The target was a histidine kinase from Sphingomonadaceae, and the sequence used may cover only one of its domains.

Target sequence: MYRLISERMAWWPVLFDGVTEEGEVVTNKIELRFRILGEDDYVAWAQELAAPSVAEDGSEKAVSTDAAVARLMRVVSDWRGVGAENGEPLPFNAANFGALLQAPNVAPAVGRAYLACRRAAPEIREGN

Starting design, a minibinder of 63 residues: SEIVDLFREYPDEADYFAIIAMLQGTDDEEEIQDAKDFFEEEVPPSPAVEQAIEILDRLLAAL

Modelled complex:
Amino acid sequence: MYRLISERMAWWPVLFDGVTEEGEVVTNKIELRFRILGEDDYVAWAQELAAPSVAEDGSEKAVSTDAAVARLMRVVSDWRGVGAENGEPLPFNAANFGALLQAPNVAPAVGRAYLACRRAAPEIREGN
Amino acid sequence: SEIVDLFREYPDEADYFAIIAMLQGTDDEEEIQDAKDFFEEEVPPSPAVEQAIEILDRLLAAL
Repeated sequence: MYRLISERMAWWPVLFDGVTEEGEVVTNKIELRFRILGEDDYVAWAQELAAPSVAEDGSEKAVSTDAAVARLMRVVSDWRGVGAENGEPLPFNAANFGALLQAPNVAPAVGRAYLACRRAAPEIREGN
Repeated sequence: SEIVDLFREYPDEADYFAIIAMLQGTDDEEEIQDAKDFFEEEVPPSPAVEQAIEILDRLLAAL
């Protein structure tokens, strides 16, 4: 019996470079819980994510930080491996995710990780 | 450029917009122009390519 599945979740590693006090490049690793959208929903979401923000008049180039976080949180639902300076785990929420995305290299790494996650699960997306 | 490398690695038309989204909010005109040149010069025309170029033009205009 074939079972049609409309939505899948996956934990996926996100890797991004940082620099130590000694000037050494290190690779940081966290995990995000991604929602693997079906093809039509993915295309619509990605087009919306890519669109520039248009203010009423005198338009600005950037989507506000809050809007960008909200759009990404439609496909990112949780995280692991993110803590405060004191070592306590930080809860996943819009404020904390927005703070993470402000760190260097993180936003592109999240994008690359989602693409890799979708590629690794073609059976889930296509039903093969 | 790094963004063009991503388009080559993920050639599915659905992925174009997720990759272009990585340019949202940047002030790096060269990266946006490189992406546009890639679609105009290296990718066969399609409705998805036309849409991608249109978004990239709007990003350039927003700088």

The structures and the outcomes below were both computed: each mutant was ranked by its predicted interface, and no affinity was measured.

## Trial 1: L6V/D15E

The L6V/D15E mutant was logged with a predicted affinity for the target far worse than that of the starting design, which therefore remained the working design. L6, on the binder's first helix, had packed against the target's R112. D15, on the second helix, had hydrogen-bonded to the target's Y42 and rested on its L115. With both swaps in place, no binding pose was predicted with confidence, so the new contacts are unknown. Both swaps changed side-chain size while keeping its character, which suggests a tight fit at one site or both.

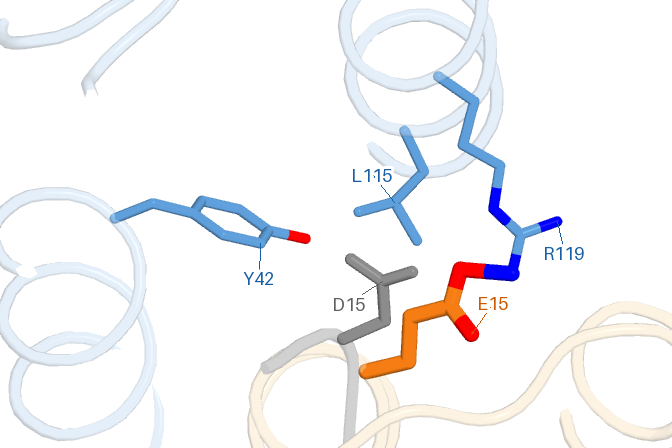
Close-up of D15E beside the target's Y42, L115 and R119, with the old side chain in gray, the new one in orange and the target's residues in blue. Dashes in these pictures mark polar contacts in a single prediction; the text counts only contacts that most of the models share.

## Trial 2: E2Q/I20K

The E2Q/I20K mutant was flagged as probably far looser than the working design, which was kept. E2, near the start of the first helix, had no steady contact with the target. I20, on the second helix, had packed on the target's A50. The prediction again failed to settle on a pose. The likelier culprit is I20K, since it put a charged side chain where a greasy one had met a small nonpolar residue, but the two swaps were not separated.

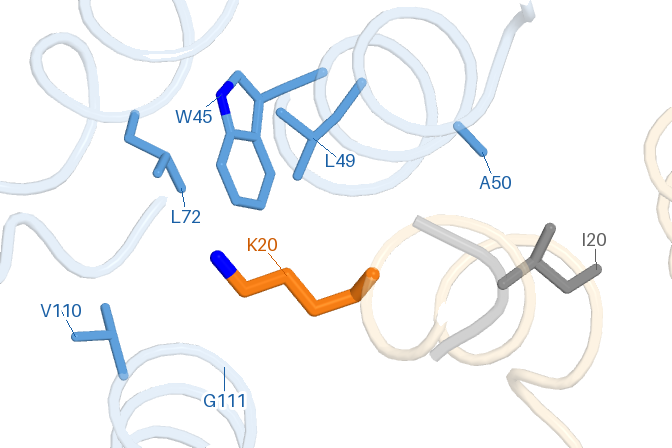
Close-up of I20K, laid onto the earlier design's pose, with the target's W45, L49, A50, L72, V110 and G111.

## Trial 3: F17L/T26S

Binding after F17L/T26S was predicted to be weaker, and the working design stood. F17, on the second helix, had packed on the target's A46 and Q47; L17 kept both and added A50. T26, in a loop, touched nothing steadily before or after its swap to serine. Elsewhere, the binder's E9 gained a salt bridge with the target's R119, while I20 lost its packing on A50 and M22 its packing on R112. Those two losses may have outweighed the gains, although neither residue had itself been changed.

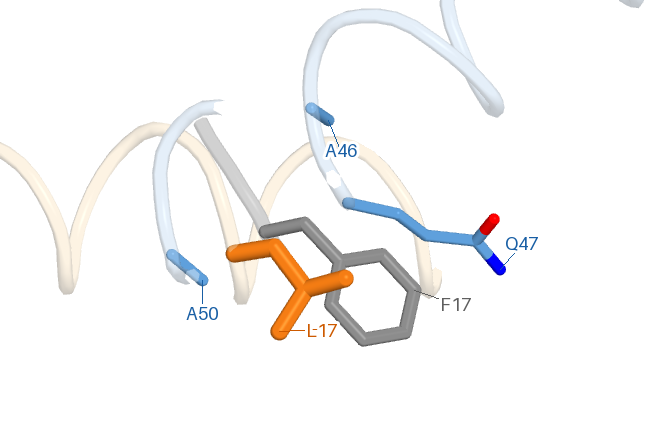
Close-up of F17L against the target's A46, Q47 and A50.

## Trial 4: F17L/A21S/M22Q

Benchmarked against the working design, the F17L/A21S/M22Q mutant ranked higher for predicted binding and became the new working design. All three swaps lay on the second helix. L17 held the same packing on the target's A46 and Q47 as F17 had, and S21 stayed against L49 and A50 as A21 had. M22 had packed on G111 and R112; Q22 made only light contact there and with P108 and L115. The binder's Y10 also gained a side-chain hydrogen bond to the backbone of A116. That bond may have helped, but the contacts do not show which swap mattered.

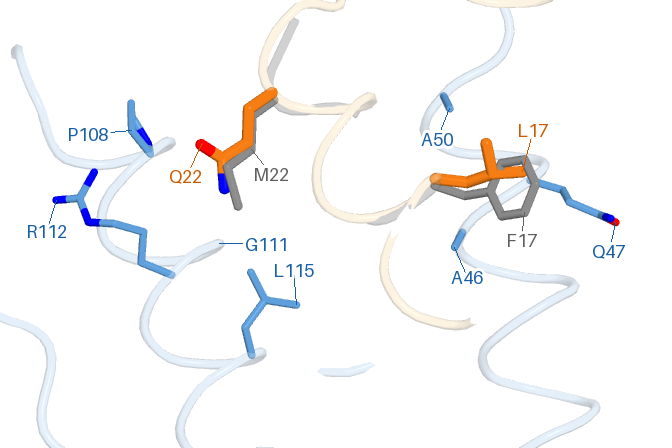
Close-up of M22Q and F17L with the target's A46, Q47, A50, P108, G111, R112 and L115.

## Trial 5: I20K/S21M/Q51R

Carrying I20K/S21M/Q51R, the binder was predicted to form an interaction with the target far weaker than that of the working design, which was retained. I20 had lightly touched the target's A50, S21 had packed on L49 and A50, and Q51, on the fourth helix, had brushed Q47. No dependable pose emerged for the mutant. Lysine at position 20 again placed charge near nonpolar A50, and methionine at 21 was much bulkier than serine; either could plausibly have disturbed the helix packing.

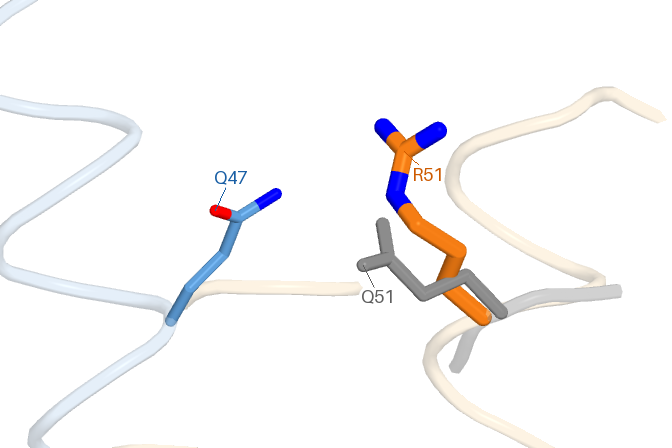
Close-up of Q51R, laid onto the earlier design's pose, with the target's Q47.

## Trial 6: L6D/E9D

The interface after L6D/E9D was predicted to be far less stable, and the working design was unchanged. L6 had packed on the target's R112, and E9, also on the first helix, had bonded through its backbone to R119. The modelled complex lost its confident pose. An acid facing R112 might have been expected to help by charge, so the contacts do not explain the result. Aspartate is, however, shorter than either residue it replaced, and lost reach is one possible reason.

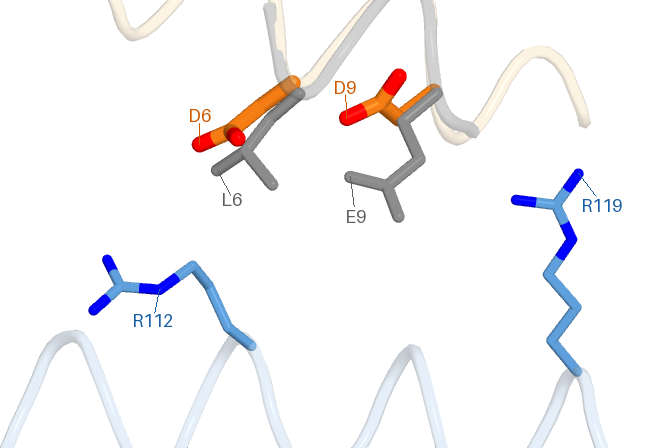
Close-up of L6D and E9D with the target's R112 and R119.

## Trial 7: L6N/A18K/S21M/I55M

The L6N/A18K/S21M/I55M mutant was logged with a far worse predicted affinity, so the working design held. L6 had packed on the target's R112, A18 on Y42, S21 on L49 and A50, and I55, on the fourth helix, on A50. None of these contacts could be traced in the mutant, whose pose was uncertain. The long, charged lysine in place of the small A18 looks like a poor match for the aromatic face of Y42, but four swaps together leave the cause open.

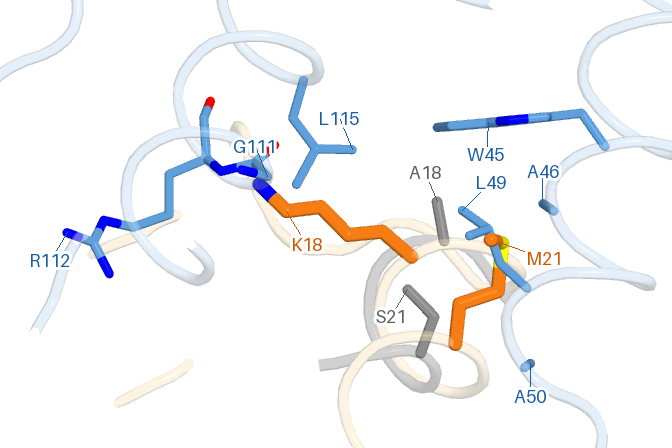
Close-up of A18K and S21M, laid onto the earlier design's pose, with the target's W45, A46, L49, A50, G111, R112 and L115.

## Trial 8: Y10L/D15W/S21F/A62K

The Y10L/D15W/S21F/A62K mutant was flagged as probably much looser than the working design, which was not replaced. Y10, in the loop after the first helix, had packed on the target's L115 and R119 and hydrogen-bonded to the backbone of A116. D15 had bonded to Y42, S21 had packed on L49 and A50, and A62, near the binder's end, had grazed E60. The mutant's placement was unresolved. Y10L and D15W both removed the groups behind those two hydrogen bonds, a plausible part of the loss.

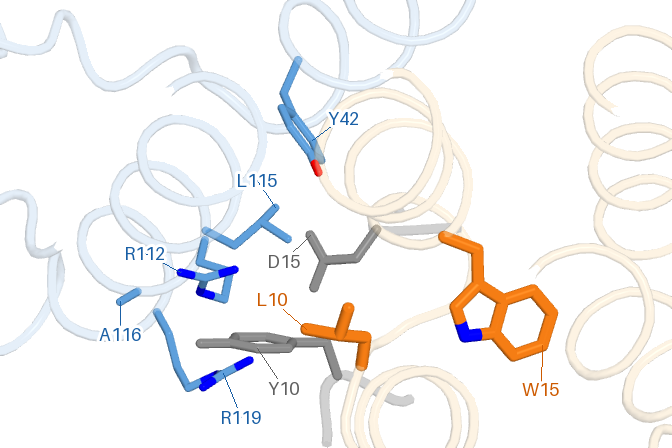
Close-up of Y10L and D15W with the target's Y42, R112, L115, A116 and R119.

## Trial 9: L6K/Y10L/L17F/Q22Y

Binding after L6K/Y10L/L17F/Q22Y was predicted to be far weaker, and the working design was kept. Before the swaps, L6 lay against the target's R112, Y10 against L115 and R119, L17 against A46 and Q47, and Q22 loosely against P108, G111, R112 and L115. The mutant gave no trustworthy pose. Lysine at position 6 would have set one positive charge near another, that of R112, which probably counted against it; the share of each swap is unknown.

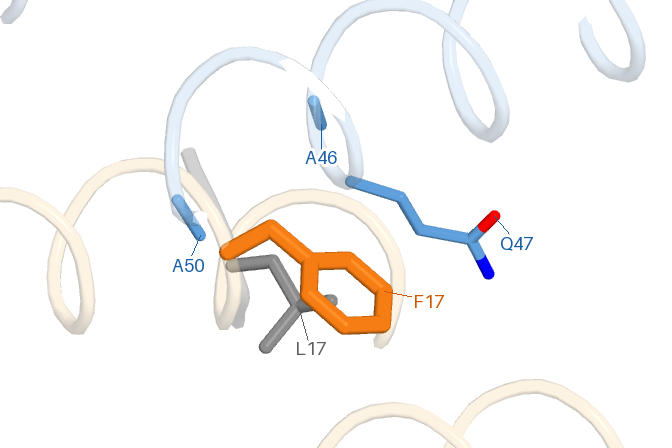
Close-up of L17F with the target's A46, Q47 and A50.

## Trial 10: L6V/Y10E/D15G/Q22M

Benchmarked against the working design, the L6V/Y10E/D15G/Q22M mutant ranked far lower for predicted binding and was set aside. L6 had met the target's R112; Y10 had met L115 and R119 and bonded to the backbone of A116; D15 had bonded to Y42; Q22 had lightly touched the surface around G111. Again the model found no confident pose. Glycine at position 15 has no side chain with which to bond Y42, a likely contributor among several.

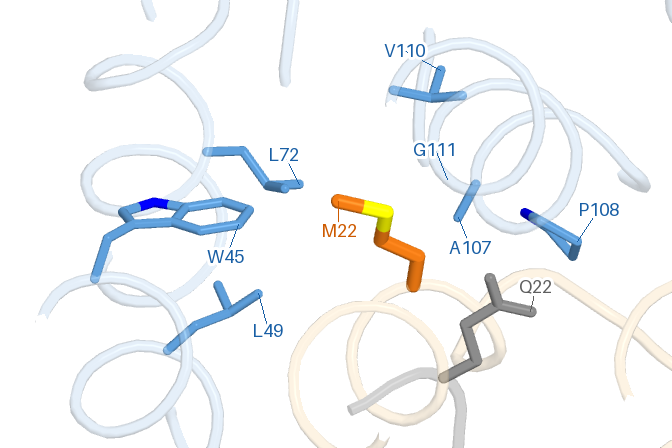
Close-up of Q22M with the target's W45, L49, L72, A107, P108, V110 and G111.

## Trial 11: A18V/E54R/I55Y/R58S

Carrying A18V/E54R/I55Y/R58S, the binder was predicted to form a stronger interaction with the target, and it became the working design. A18 had packed only on the target's Y42; V18 reached Y42, W45, A46, L49 and L115. On the fourth helix, R54 made a salt bridge with E60, which R58 had previously made. S58 kept P52 and added K61, while Y55 kept A50 and added P52. The pose shifted as well: Q24 lost its hydrogen bonds to the backbone of A50 and A51, and S21 its packing on A50. The broader nonpolar contact of V18 plausibly helped, but the swaps were not tested singly.

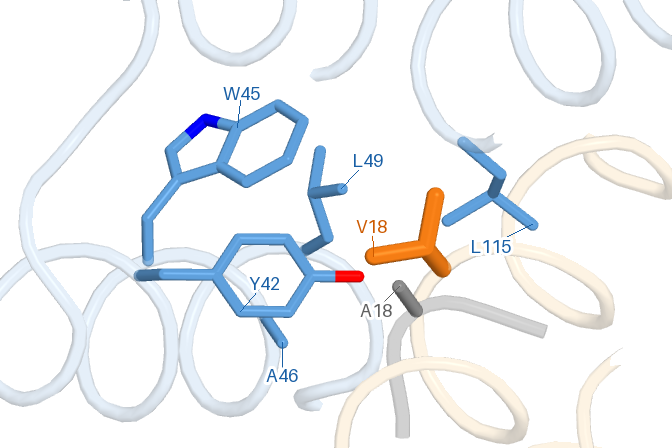
Close-up of A18V among the target's Y42, W45, A46, L49 and L115.

## Trial 12: D15G/Q22E/Q51E

The interface after D15G/Q22E/Q51E was predicted to be far less stable, leaving the working design in place. D15 had bonded to the target's Y42, Q22 had packed on P108 and G111, and Q51's side chain had bonded to the backbone of Q47 and A50. The mutant's pose could not be predicted with confidence. As in trial 10, D15G removed the side chain that had bonded to Y42, which may account for some of the damage; the two new acids cannot be judged separately.

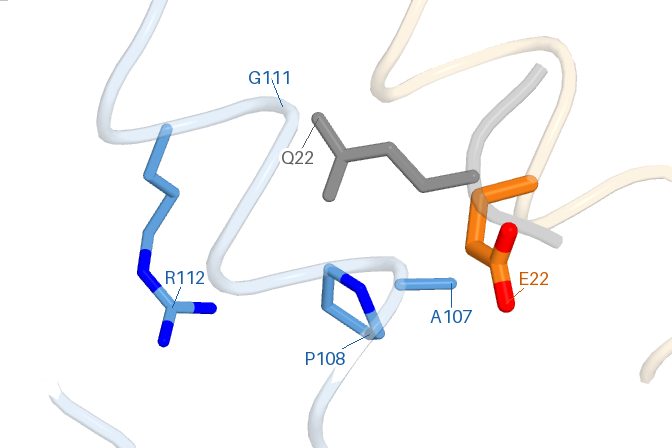
Close-up of Q22E with the target's A107, P108, G111 and R112.

## Trial 13: L6V/Y10L

The L6V/Y10L mutant was logged with a worse predicted affinity, though this time the pose survived. The working design stayed. V6 only grazed the target's R112, where L6 had packed, and L10 only grazed L115, where Y10 had packed on both L115 and R119. The binder's E9 also lost its backbone hydrogen bond and its salt bridge to R119, while I19 gained packing on R112. Both new side chains were smaller, and the thinner contact at this end probably explains the drop.

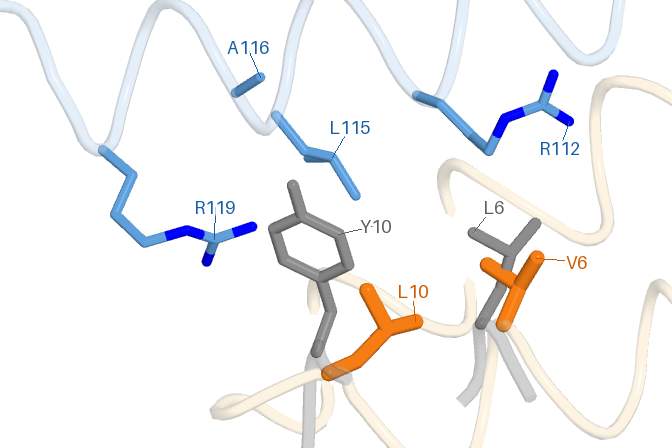
Close-up of Y10L and L6V with the target's R112, L115, A116 and R119.

## Trial 14: L6Q/I20V

The L6Q/I20V mutant was flagged as probably tighter than the working design and took its place. Q6 still packed on the target's R112, as L6 had. V20 touched A50 only lightly, where I20 had packed, and the unchanged Q24 gained packing on V63. Glutamine is uncharged and long enough to lie along R112, so it may suit that site, but the improvement belongs to the pair and cannot be assigned to either swap.

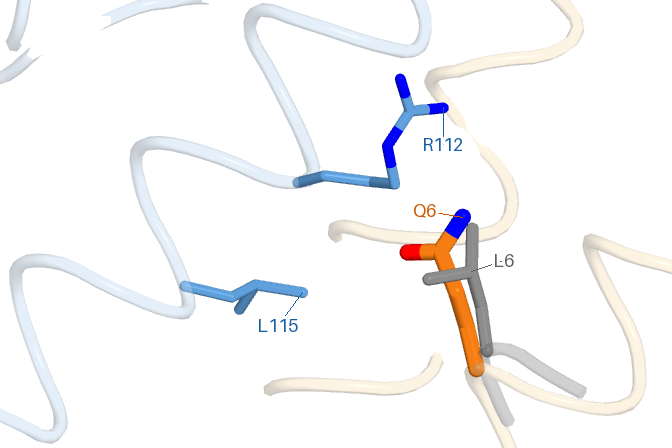
Close-up of L6Q with the target's R112 and L115.

## Trial 15: V18A/S21A/Y55I/S58R

Binding after V18A/S21A/Y55I/S58R was predicted to be far weaker, and the working design was kept. A18 only skimmed the target's Y42, W45, A46 and L115, and no longer met L49. I55 held A50 but lost A51 and P52. A21 packed on L49 just as S21 had, while R58 made only faint contact with A50, A51, P52 and E60. Side-chain hydrogen bonds from Q24 to the backbone of V63 and from Q51 to that of Q47 also disappeared. Reduced packing at positions 18 and 55 is a reasonable explanation.

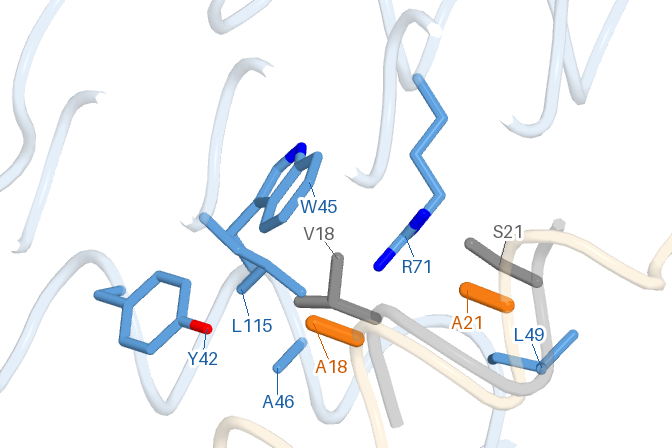
Close-up of V18A and S21A with the target's Y42, W45, A46, L49, R71 and L115.

## Trial 16: V18A/Y55I

Benchmarked against the working design, the V18A/Y55I mutant ranked far lower for predicted binding, so nothing was carried forward. A18 again made only slight contact with the target's Y42, W45, A46 and L49, and I55 again kept A50 alone. The same bonds from Q24 and Q51 were lost, along with Q24's packing on A68. These two swaps were therefore enough, without S21A or S58R, for a large predicted loss. Both reduced side-chain size, which fits the thinner contacts.

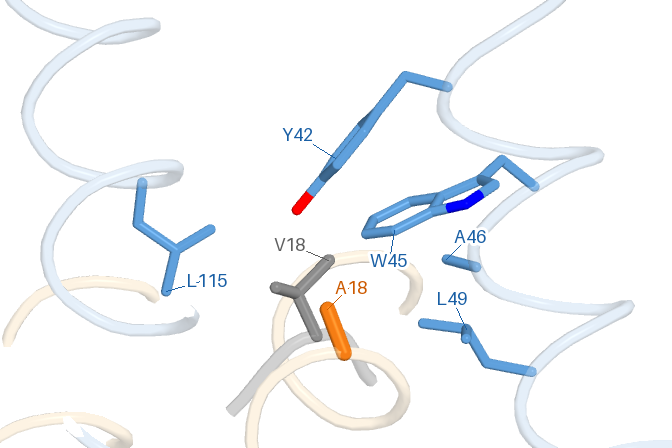
Close-up of V18A with the target's Y42, W45, A46, L49 and L115.

## Trial 17: E9A/A14M/Y55A

Carrying E9A/A14M/Y55A, the binder was predicted to form a far weaker interaction with the target than the working design, which remained. A9 kept the backbone hydrogen bond to R119 but lost the salt bridge. M14, on the second helix, kept A14's packing on Y42 and V43 and added A46. A55 barely reached A50, whereas Y55 had covered A50, A51 and P52. Losing the salt bridge and the tyrosine's bulk probably cost more than M14 added.

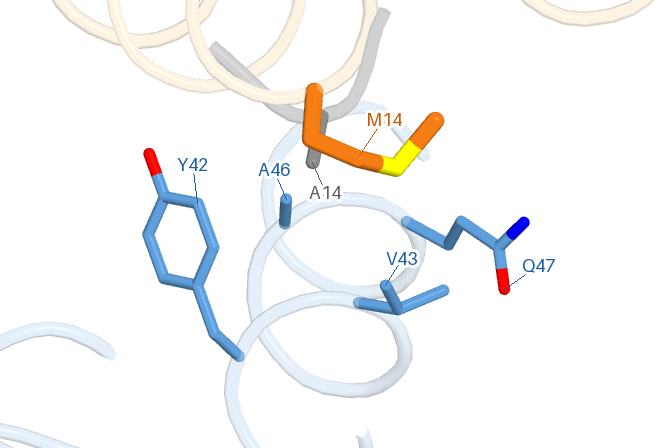
Close-up of A14M with the target's Y42, V43, A46 and Q47.

## Trial 18: Y10D/Y55G

The interface after Y10D/Y55G was predicted to be far less stable, and the working design was unaltered. Y10 had packed on the target's L115 and R119, and Y55 on A50, A51 and P52. No firm pose was found for the mutant. Each swap removed an aromatic side chain from a place where it had made broad contact, and that shared loss is the simplest explanation.

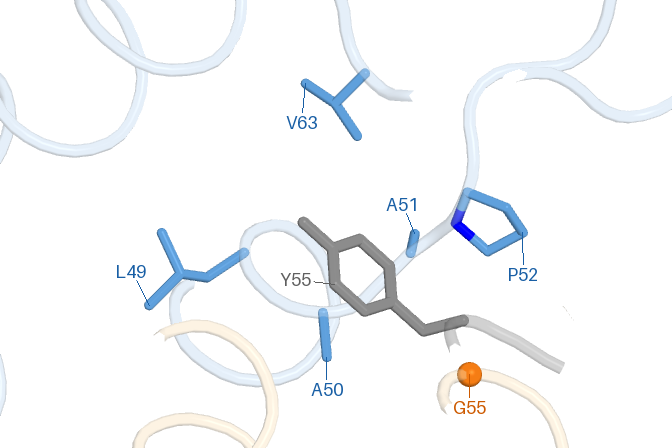
Close-up of Y55G with the target's L49, A50, A51, P52 and V63.

## Trial 19: Q24F/S58E

The Q24F/S58E mutant was logged with a worse predicted affinity, and the working design was kept. Q24, in the loop after the second helix, had bonded through its side chain to the backbone of the target's V63 and packed on V63 and A68; F24 kept only A68. E58 still packed on P52 and K61 but sat close to the like-charged E60. The binder's R54 lost its salt bridge with E60, and Y55 gave up A51 and P52 for V63. Phenylalanine cannot replace glutamine's side-chain hydrogen bond, which may be part of the cost.

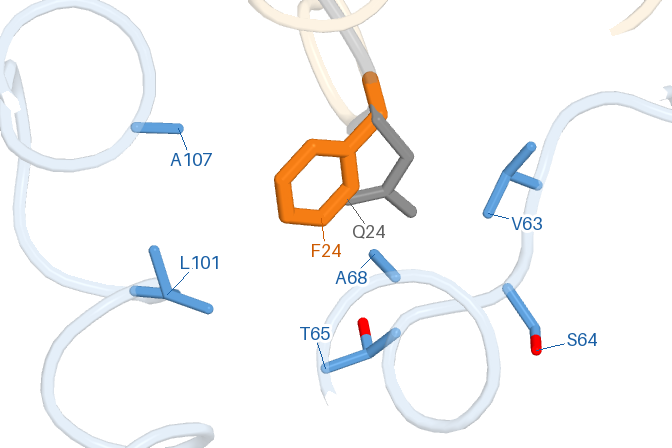
Close-up of Q24F with the target's V63, S64, T65, A68, L101 and A107.

## The best design

The best design overall was the L6Q/I20V mutant of trial 14, which also carried the swaps kept from trials 4 and 11. It was predicted to bind far better than the starting design.

Final design: SEIVDQFREYPDEADYLVIVSQLQGTDDEEEIQDAKDFFEEEVPPSPAVEQAIRYLDSLLAAL

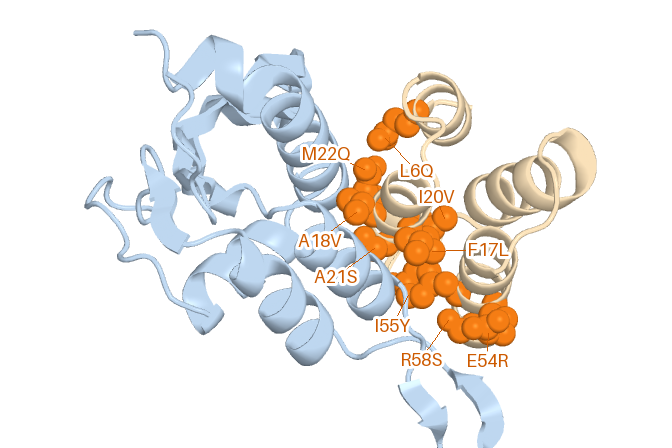
The whole final complex, with the target in pale blue, the binder in pale orange and the side chains that differ from the start shown as orange spheres.

## What this target wants from a binder

The predictions favored a second helix that meets the target's Y42, W45, A46, L49 and L115 with modest nonpolar side chains. Valine at position 18 made the widest contact there; the alanine swap, always paired with Y55I, came with large losses, and lysine failed in a group. Leucine served at 17, and valine was accepted at 20, where lysine failed twice. Position 21 held a small residue in every design carried forward, and methionine and phenylalanine appeared only in failed groups.

D15 is best left alone: glutamate, tryptophan and glycine all accompanied large losses, though never as single swaps. Y10 likewise favored its aromatic ring over leucine, glutamate or aspartate. At position 6, facing R112, glutamine was carried forward, while valine, aspartate, asparagine and lysine were not. E9 is worth keeping for its contacts with R119.

On the fourth helix, tyrosine at 55 covered A50, A51 and P52, and each smaller replacement from that design fared much worse in company. Arginine at 54 suited the acidic E60, while a second acid at 58 is better avoided. Glutamines at 24 and 51 offered side-chain hydrogen bonds to the target's backbone, and glutamine at 22 was kept over tyrosine, methionine and glutamate. Because nearly every lesson comes from combined swaps, each is a predicted preference still to be tested alone.